Redesigning a nanobody against a bacterial acylphosphatase

The starting design is a 118-residue nanobody, modelled with its CDRs and part of its framework against a bacterial acylphosphatase.

Target: MPTRKFEVKGRVQGVGFRWFTRTQAINLGLSGTTRNMLNGDVEVVLEGSDKDLAKMKSLLKKGPPSSRVDEVDSREVKEDLGLGFEILPTSSE

Starting nanobody: QVQLVESGGGLVQPGGSLRLSCVDSRSLFGLGEMNWYRQAPGKERELVAALSSNGITSYADSVKGRFTISRDNAKNTVYLQMRDLKPEDTAVYYCNLELFGPGFEAPWGQGTQVTVSS

Computed backbone of the complex, before any changes:
């Protein structure tokens, strides 16, 4: 199954975005990770079908009620994700 | 209900040092990610430093080597030690705790002013 990295831009940190993302990913049975980035973005990496990844992108564009999502960039990546979904420590990369 | 209280801000000369403190009345710092943000006049709020629940730290490039985030669980306090302060560090500094789990909370403090001026 494909793996995609999403870069979520806007007022997206400190508003519960990572917990929202985890909740949605678990509901869809997707493996992946999310973390805050030092540039102010939220990073999301997901492995799933193209259909489920498109659904997740739509959910990321909405975000939790306290957020303002300005842009969601995505690209396919080659990462070996474990089972389940994990919130990772904040990173510069 | 979580209340975060920042302190330790003030006026300091370039090259000086300050230590900011953030106190959490419910002792929840070990359960989430602790962050320091800052906001200068006319600019957007920026992430300065983060400390994960397992002790991993991250810093903005502009403060690496000068700022250190740490915590003292016995005092329910997160610190931002700032050294070699520059005029560009002038901002209101906010602490933020992002808790993960059912009943999610992401409380913010009220901010403490840091002014670096000769």
């Amino acid at each position: 199954m494909p793996t995609r990295k999403f870069e979520v831009k806007g007022r997206v940190q400190g508003v519960g975005f990572r917990w929202f993302t985890r909740t949605q990913a678990i509901n869809l049975g997707l493996s992946g990770t999310t973390r805050n980035m030092l540039n102010g973005d939220v990073e999301v990496v997901l492995e799933g079908s193209d259909k489920d990844l498109a659904k997740m992108k739509s959910l990321l564009k909405k975000g939790p009620p306290s957020s303002r999502v300005d842009e969601v960039d995505s690209r396919e990546v080659k990462e070996d994700l474990g089972l389940g979904f994990e919130i990772l420590p904040t990173s510069s990369e | 209900q979580v209340q975060l209280v920042e302190s330790g801000g003030g006026l300091v000369q370039p090259g000086g040092s300050l230590r900011l403190s953030c106190v959490d009345s419910r002792s929840l710092f070990g359960l989430g990610e602790m962050n320091w943000y800052r906001q200068a006049p006319g600019k957007e709020r920026e992430l300065v430093a983060a400390l994960s629940s397992n002790g991993i730290t991250s810093y903005a490039d502009s403060v690496k080597g000068r700022f250190t985030i740490s915590r003292d669980n016995a005092k329910n306090t997160v610190y931002l030690q700032m050294r070699d302060l520059k005029p560009e560090d002038t901002a209101v500094y906010y602490c933020n705790l992002e808790l993960f789990g059912p009943g999610f909370e992401a409380p913010w403090g009220q901010g403490t002013q840091v002014t670096v001026s000769s």

Numbering runs sequentially along each chain, without an antibody scheme. The binder's CDR3 lies along the target's Gln13–Gly16 loop and the helix that follows, where binder Glu33 and Glu98 both form salt bridges with target Arg18. CDR2 covers target Pro89 and Thr90, while framework Tyr37, Leu47 and Trp108 meet target Gln13, Leu38 and Gly14, respectively. All structures and binding outcomes here come from a prediction model, not from measurement.

The first candidate is N54D/S58G in CDR2. Asn54 has no steady contact, while Ser58 rests against target Thr90 and hydrogen-bonds to its backbone. Introduced into the starting design, the pair produces a large predicted loss in binding. No reliable pose emerges. Glycine removes a hydroxyl and may loosen the backbone, though the new charge could also contribute.

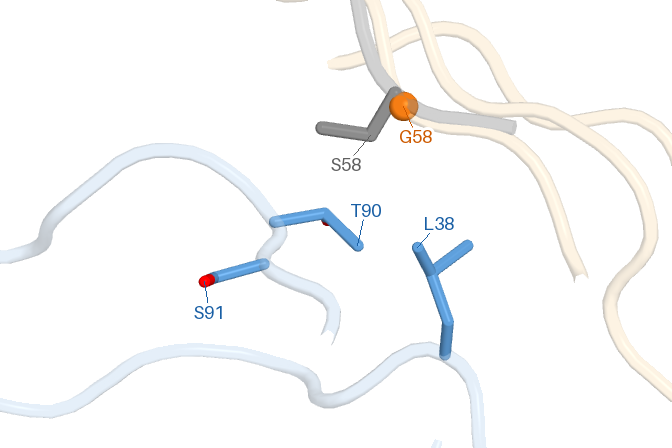
S58G near target Leu38, Thr90 and Ser91, with the old side chain gray, the new one orange and target residues blue. Only one of the repeated predictions is pictured each time, with dashes for its possible hydrogen bonds; the text counts only contacts that most of the models share.

F104Y/A106S alters CDR3, where Phe104 lies against target Gly16 and Ala106 just grazes Gly14. It leaves the nanobody a stronger predicted binder and becomes the running best. Tyr104 now also reaches target Trp19 and Phe20, while Ser106 hydrogen-bonds to the Gly14 backbone and touches Val15. Wider aromatic contact and a small hydrogen-bonding side chain both plausibly help.

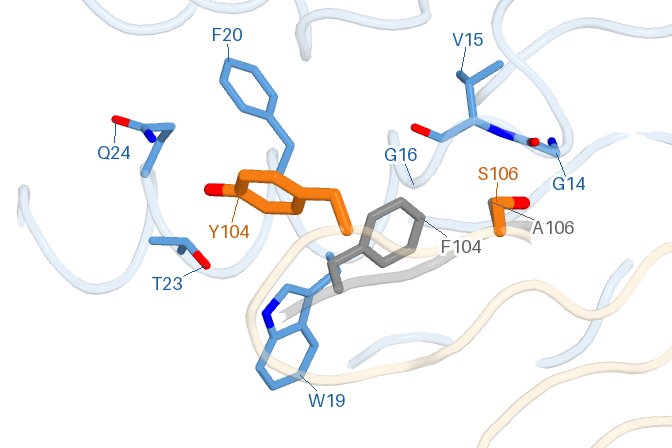
F104Y/A106S by target Gly14–Gly16, Trp19 and Phe20, with the old binder overlaid on the new pose.

Y104K/S106T replaces that same pair, which spans target Gly14–Gly16, Trp19 and Phe20. In comparison to the running best, this binder shows a predicted loss of affinity. Lys104 finds no steady partner, and Thr106 keeps the hydrogen bond but loses Val15. Binder Pro102 gains contact with target Trp19, but Glu98 lets go of Gly16 and Phe17. A flexible lysine probably substitutes poorly for a ring on this nonpolar surface.

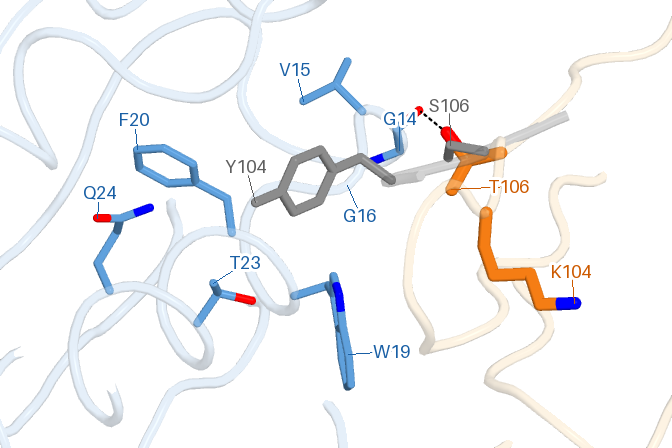
Y104K/S106T beside target Gly14–Gly16, Trp19 and Phe20.

N96W/S106N changes Asn96, which brushes target Gly14, and Ser106, which bonds to it. Benchmarked against the running best, the variant ranks far lower for predicted binding. The model cannot place it with confidence. Both replacements add bulk, perhaps too much so close to the target's backbone.

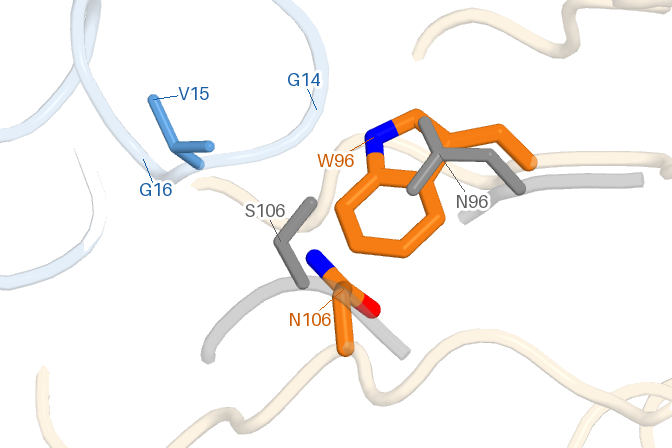
N96W/S106N near target Gly14, Val15 and Gly16.

S58N/F100Y changes the serine at target Thr90 and the CDR3 phenylalanine that lies against Arg18, Trp19 and Ile87. The change is predicted to hurt binding badly. Asn58 preserves the Thr90 contacts, but Tyr100 retains only Ile87. Binder Glu98 trades its backbone bonds to target Gly16 and Phe17 for a bond to Asn36. This suggests that the added hydroxyl unseats CDR3, although neither replacement is tested alone.

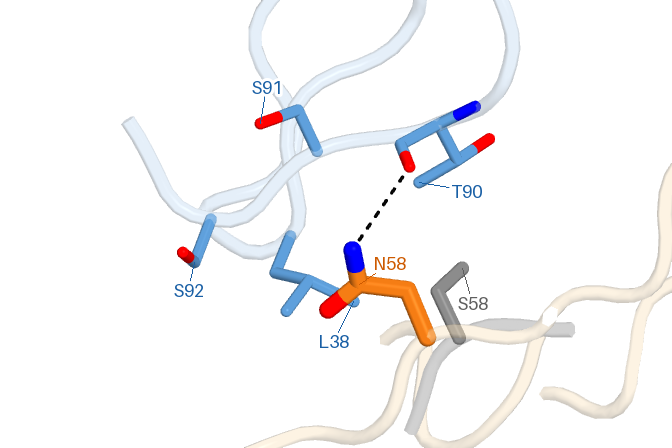
S58N near target Leu38, Thr90, Ser91 and Ser92.

F29S/G30R replaces two CDR1 residues with no steady target contact. Introduced into the running best, it produces a predicted gain in binding and is carried forward. Neither new residue engages the target, so the contacts do not explain the gain. An effect on the loop's shape is possible.

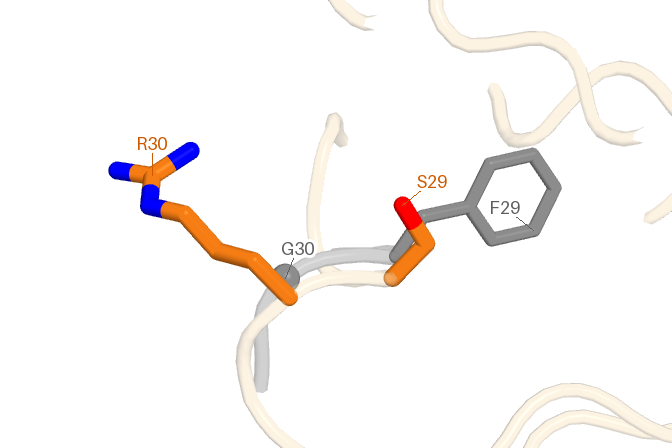
F29S/G30R, with no target residue close enough to draw.

In A50G/P102K, the old CDR2 alanine sits against target Thr90 and the CDR3 proline skims Trp19. The pair leaves the nanobody a much weaker predicted binder. Its placement is uncertain. Losing a methyl contact or the proline's restraint on the loop could each be responsible.

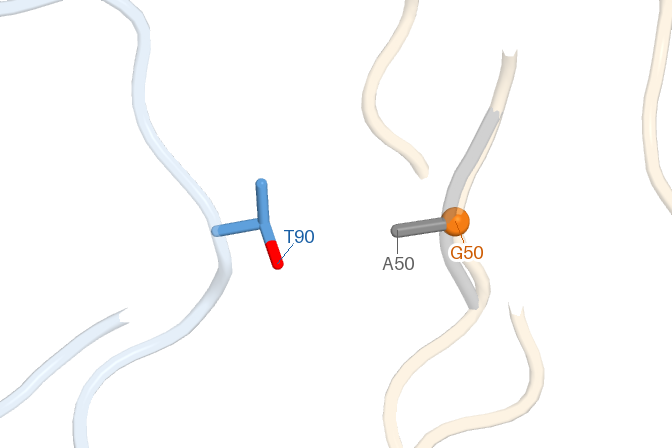
A50G near target Thr90, with the variant overlaid on the earlier pose.

F100E/G101I replaces the ring against target Arg18, Trp19 and Ile87, and the glycine whose backbone hydrogen-bonds to Trp19. Compared with the running best, this binder shows a large loss of predicted affinity. No dependable pose is found. A carboxylate likely suits this largely nonpolar patch poorly despite the nearby arginine, and isoleucine may strain the turn.

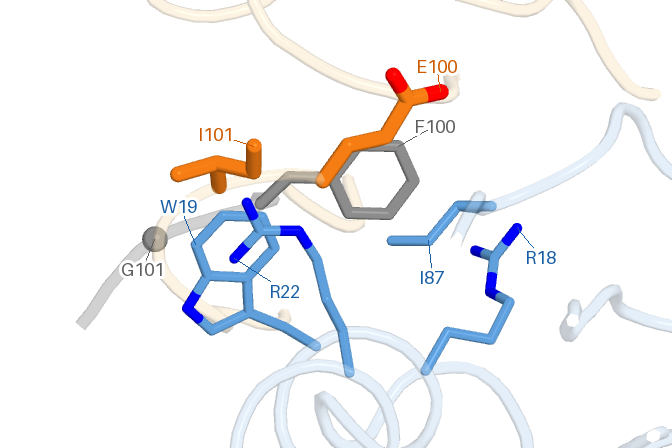
F100E/G101I overlaid on the earlier pose, by target Arg18, Trp19, Arg22 and Ile87.

E33S replaces the CDR1 glutamate that pairs with target Arg18 and hydrogen-bonds to Thr90. Against the running best, it ranks far lower for predicted binding. The model no longer settles on a pose. As a lone replacement, it ties the loss to this position: serine presumably lacks the charge and reach to link those two target residues.

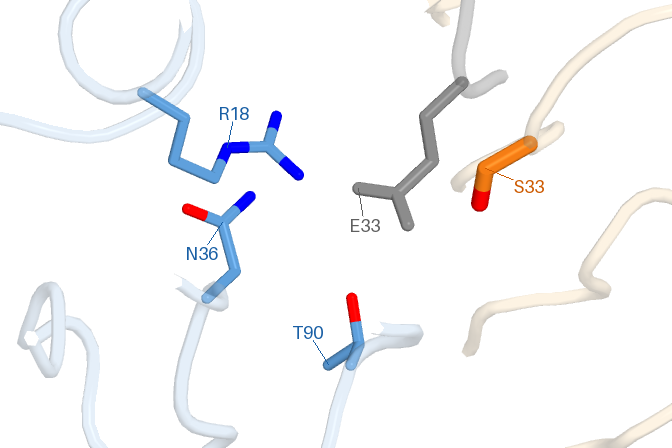
E33S near target Arg18, Asn36 and Thr90.

F100Q/S106R changes the binder's contacts with target Arg18, Trp19 and Ile87 and with Gly14 and Val15. The change hurts predicted binding severely. No trustworthy arrangement results. Glutamine lacks the ring's nonpolar face, and arginine may be too large for the serine's place.

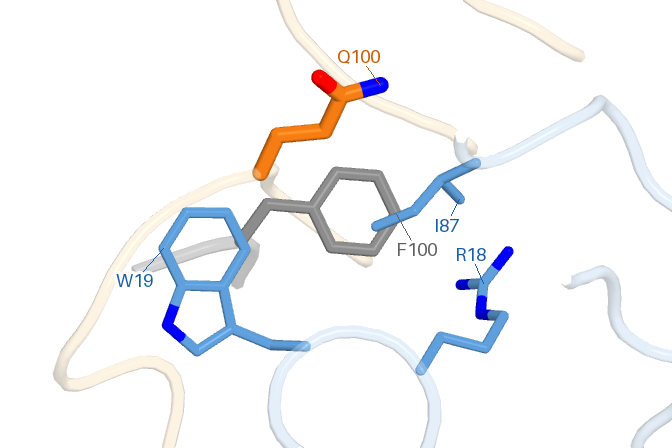
F100Q near target Arg18, Trp19 and Ile87.

E33P/P102R replaces the partner of target Arg18 and Thr90, along with the proline at the edge of Trp19. Introduced into the running best, it produces a steep predicted loss in binding. The pose is unresolved. Given E33S, losing the carboxylate could suffice, so little can be said about Arg102.

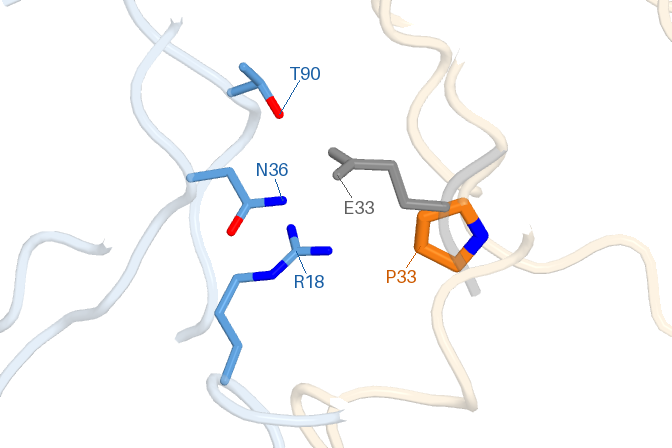
E33P overlaid on the earlier pose, near target Arg18, Asn36 and Thr90.

E33I/S106D changes the glutamate bonded to target Arg18 and Thr90 and the serine bonded to Gly14. It leaves the nanobody a far weaker binder in the prediction. The model finds no convincing fit. Isoleucine cannot form the salt bridge, and aspartate may sit badly beside the target's backbone carbonyls.

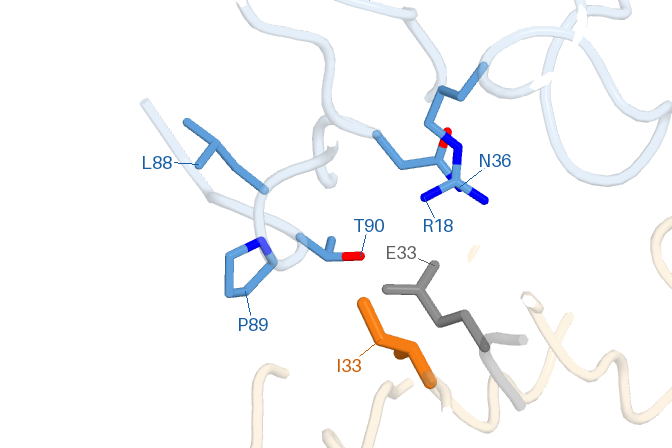
E33I near target Arg18, Asn36, Pro89 and Thr90.

L31N replaces a CDR1 leucine that has no lasting contact with the target. In comparison to the running best, this binder shows a predicted gain in affinity and takes its place. Asn31 makes no steady contact either, leaving the gain unexplained by the interface. A polar residue may simply suit this loop better.

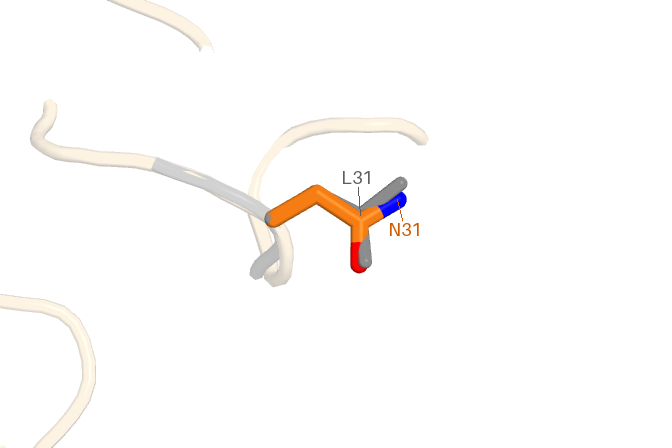
L31N, with no target residue near enough to show.

F100L/Y104H changes two CDR3 rings. Phe100 meets target Arg18, Trp19 and Ile87, while Tyr104 by now covers Gly16, Trp19, Phe20, Pro64 and Pro65. Benchmarked against the running best, the variant ranks far lower for predicted binding. Leu100 keeps only Ile87, and His104 holds nothing steadily. Binder Gly101 loses its bond to Trp19, and Glu98 again slips from Gly16 and Phe17 toward Asn36. New contacts from binder Glu33 and Ser58 do not compensate. The smaller side chains seem unable to hold CDR3 against the helix.

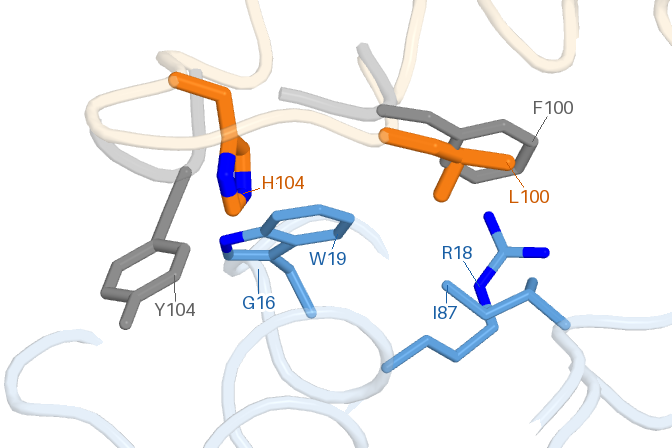
F100L/Y104H by target Gly16, Arg18, Trp19 and Ile87, with the old binder overlaid on the new pose.

E33M/Y59N replaces the glutamate at target Arg18 and Thr90 and a CDR2 tyrosine that lightly touches Leu38. The change is predicted to hurt binding greatly. The complex cannot be modelled reliably. Methionine has the length but no charge, which again points to the salt bridge, though Asn59 may contribute.

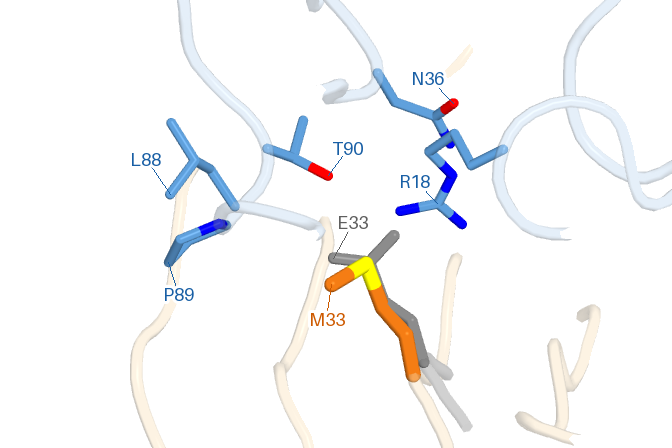
E33M near target Arg18, Asn36, Pro89 and Thr90.

F100R/G101T replaces the ring against target Arg18, Trp19 and Ile87 and the glycine bonded to Trp19. Introduced into the running best, it produces a large loss in computed binding. No firm pose appears. Arginine would bring positive charge near target Arg18 and Arg22, and a branched threonine may distort the turn.

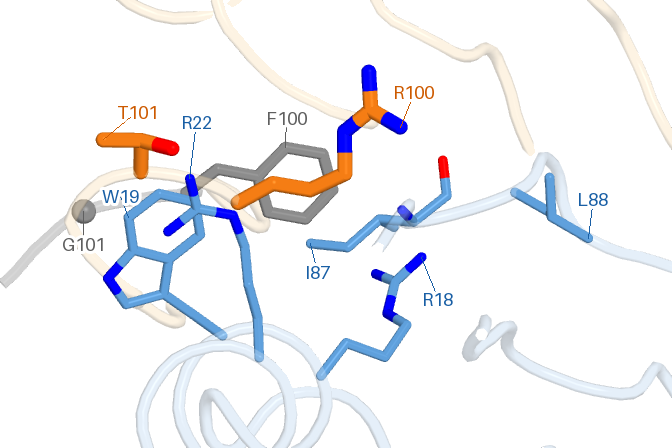
F100R/G101T overlaid on the earlier pose, by target Arg18, Trp19, Arg22 and Ile87.

The best design overall carries F29S/G30R/L31N/F104Y/A106S. It ranks far above the start for predicted binding, with a confidently modelled interface.

Final nanobody: QVQLVESGGGLVQPGGSLRLSCVDSRSLSRNGEMNWYRQAPGKERELVAALSSNGITSYADSVKGRFTISRDNAKNTVYLQMRDLKPEDTAVYYCNLELFGPGYESPWGQGTQVTVSS

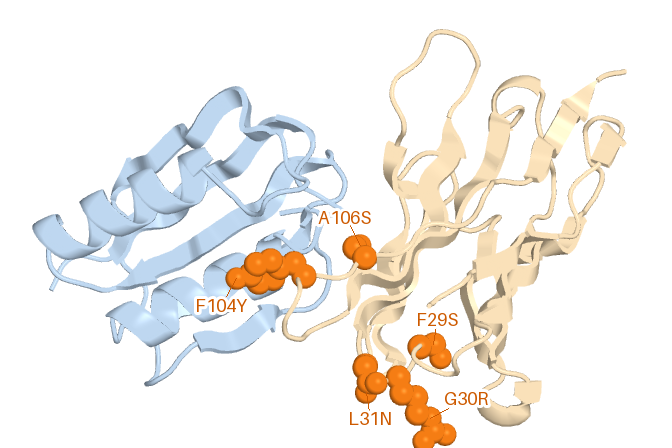
The final complex, with the target pale blue, the binder pale orange and side chains that differ from the start as orange spheres.

The predictions favor a binder that meets target Arg18 with two carboxylates. The case for Glu33 is the most direct. Glu98, never replaced, also holds the target backbone at Gly14, Gly16 and Phe17. Around target Trp19 they favor large aromatic rings, Phe100 and Tyr104, with Gly101 and Pro102 kept in the turn between them. A small serine at binder position 106 suits the Gly14 loop, and Ala50 and Ser58 suit Thr90, with the framework contacts retained alongside. Polar residues at CDR1 positions 29–31 are also favored, for reasons the contacts do not reveal.

The predictions argue against removing the charge at position 33, replacing Phe100 even with tyrosine, putting lysine or histidine at 104, or adding bulk beside target Gly14. Apart from the first, these cautions rest on paired replacements, so each residue's own share remains an inference.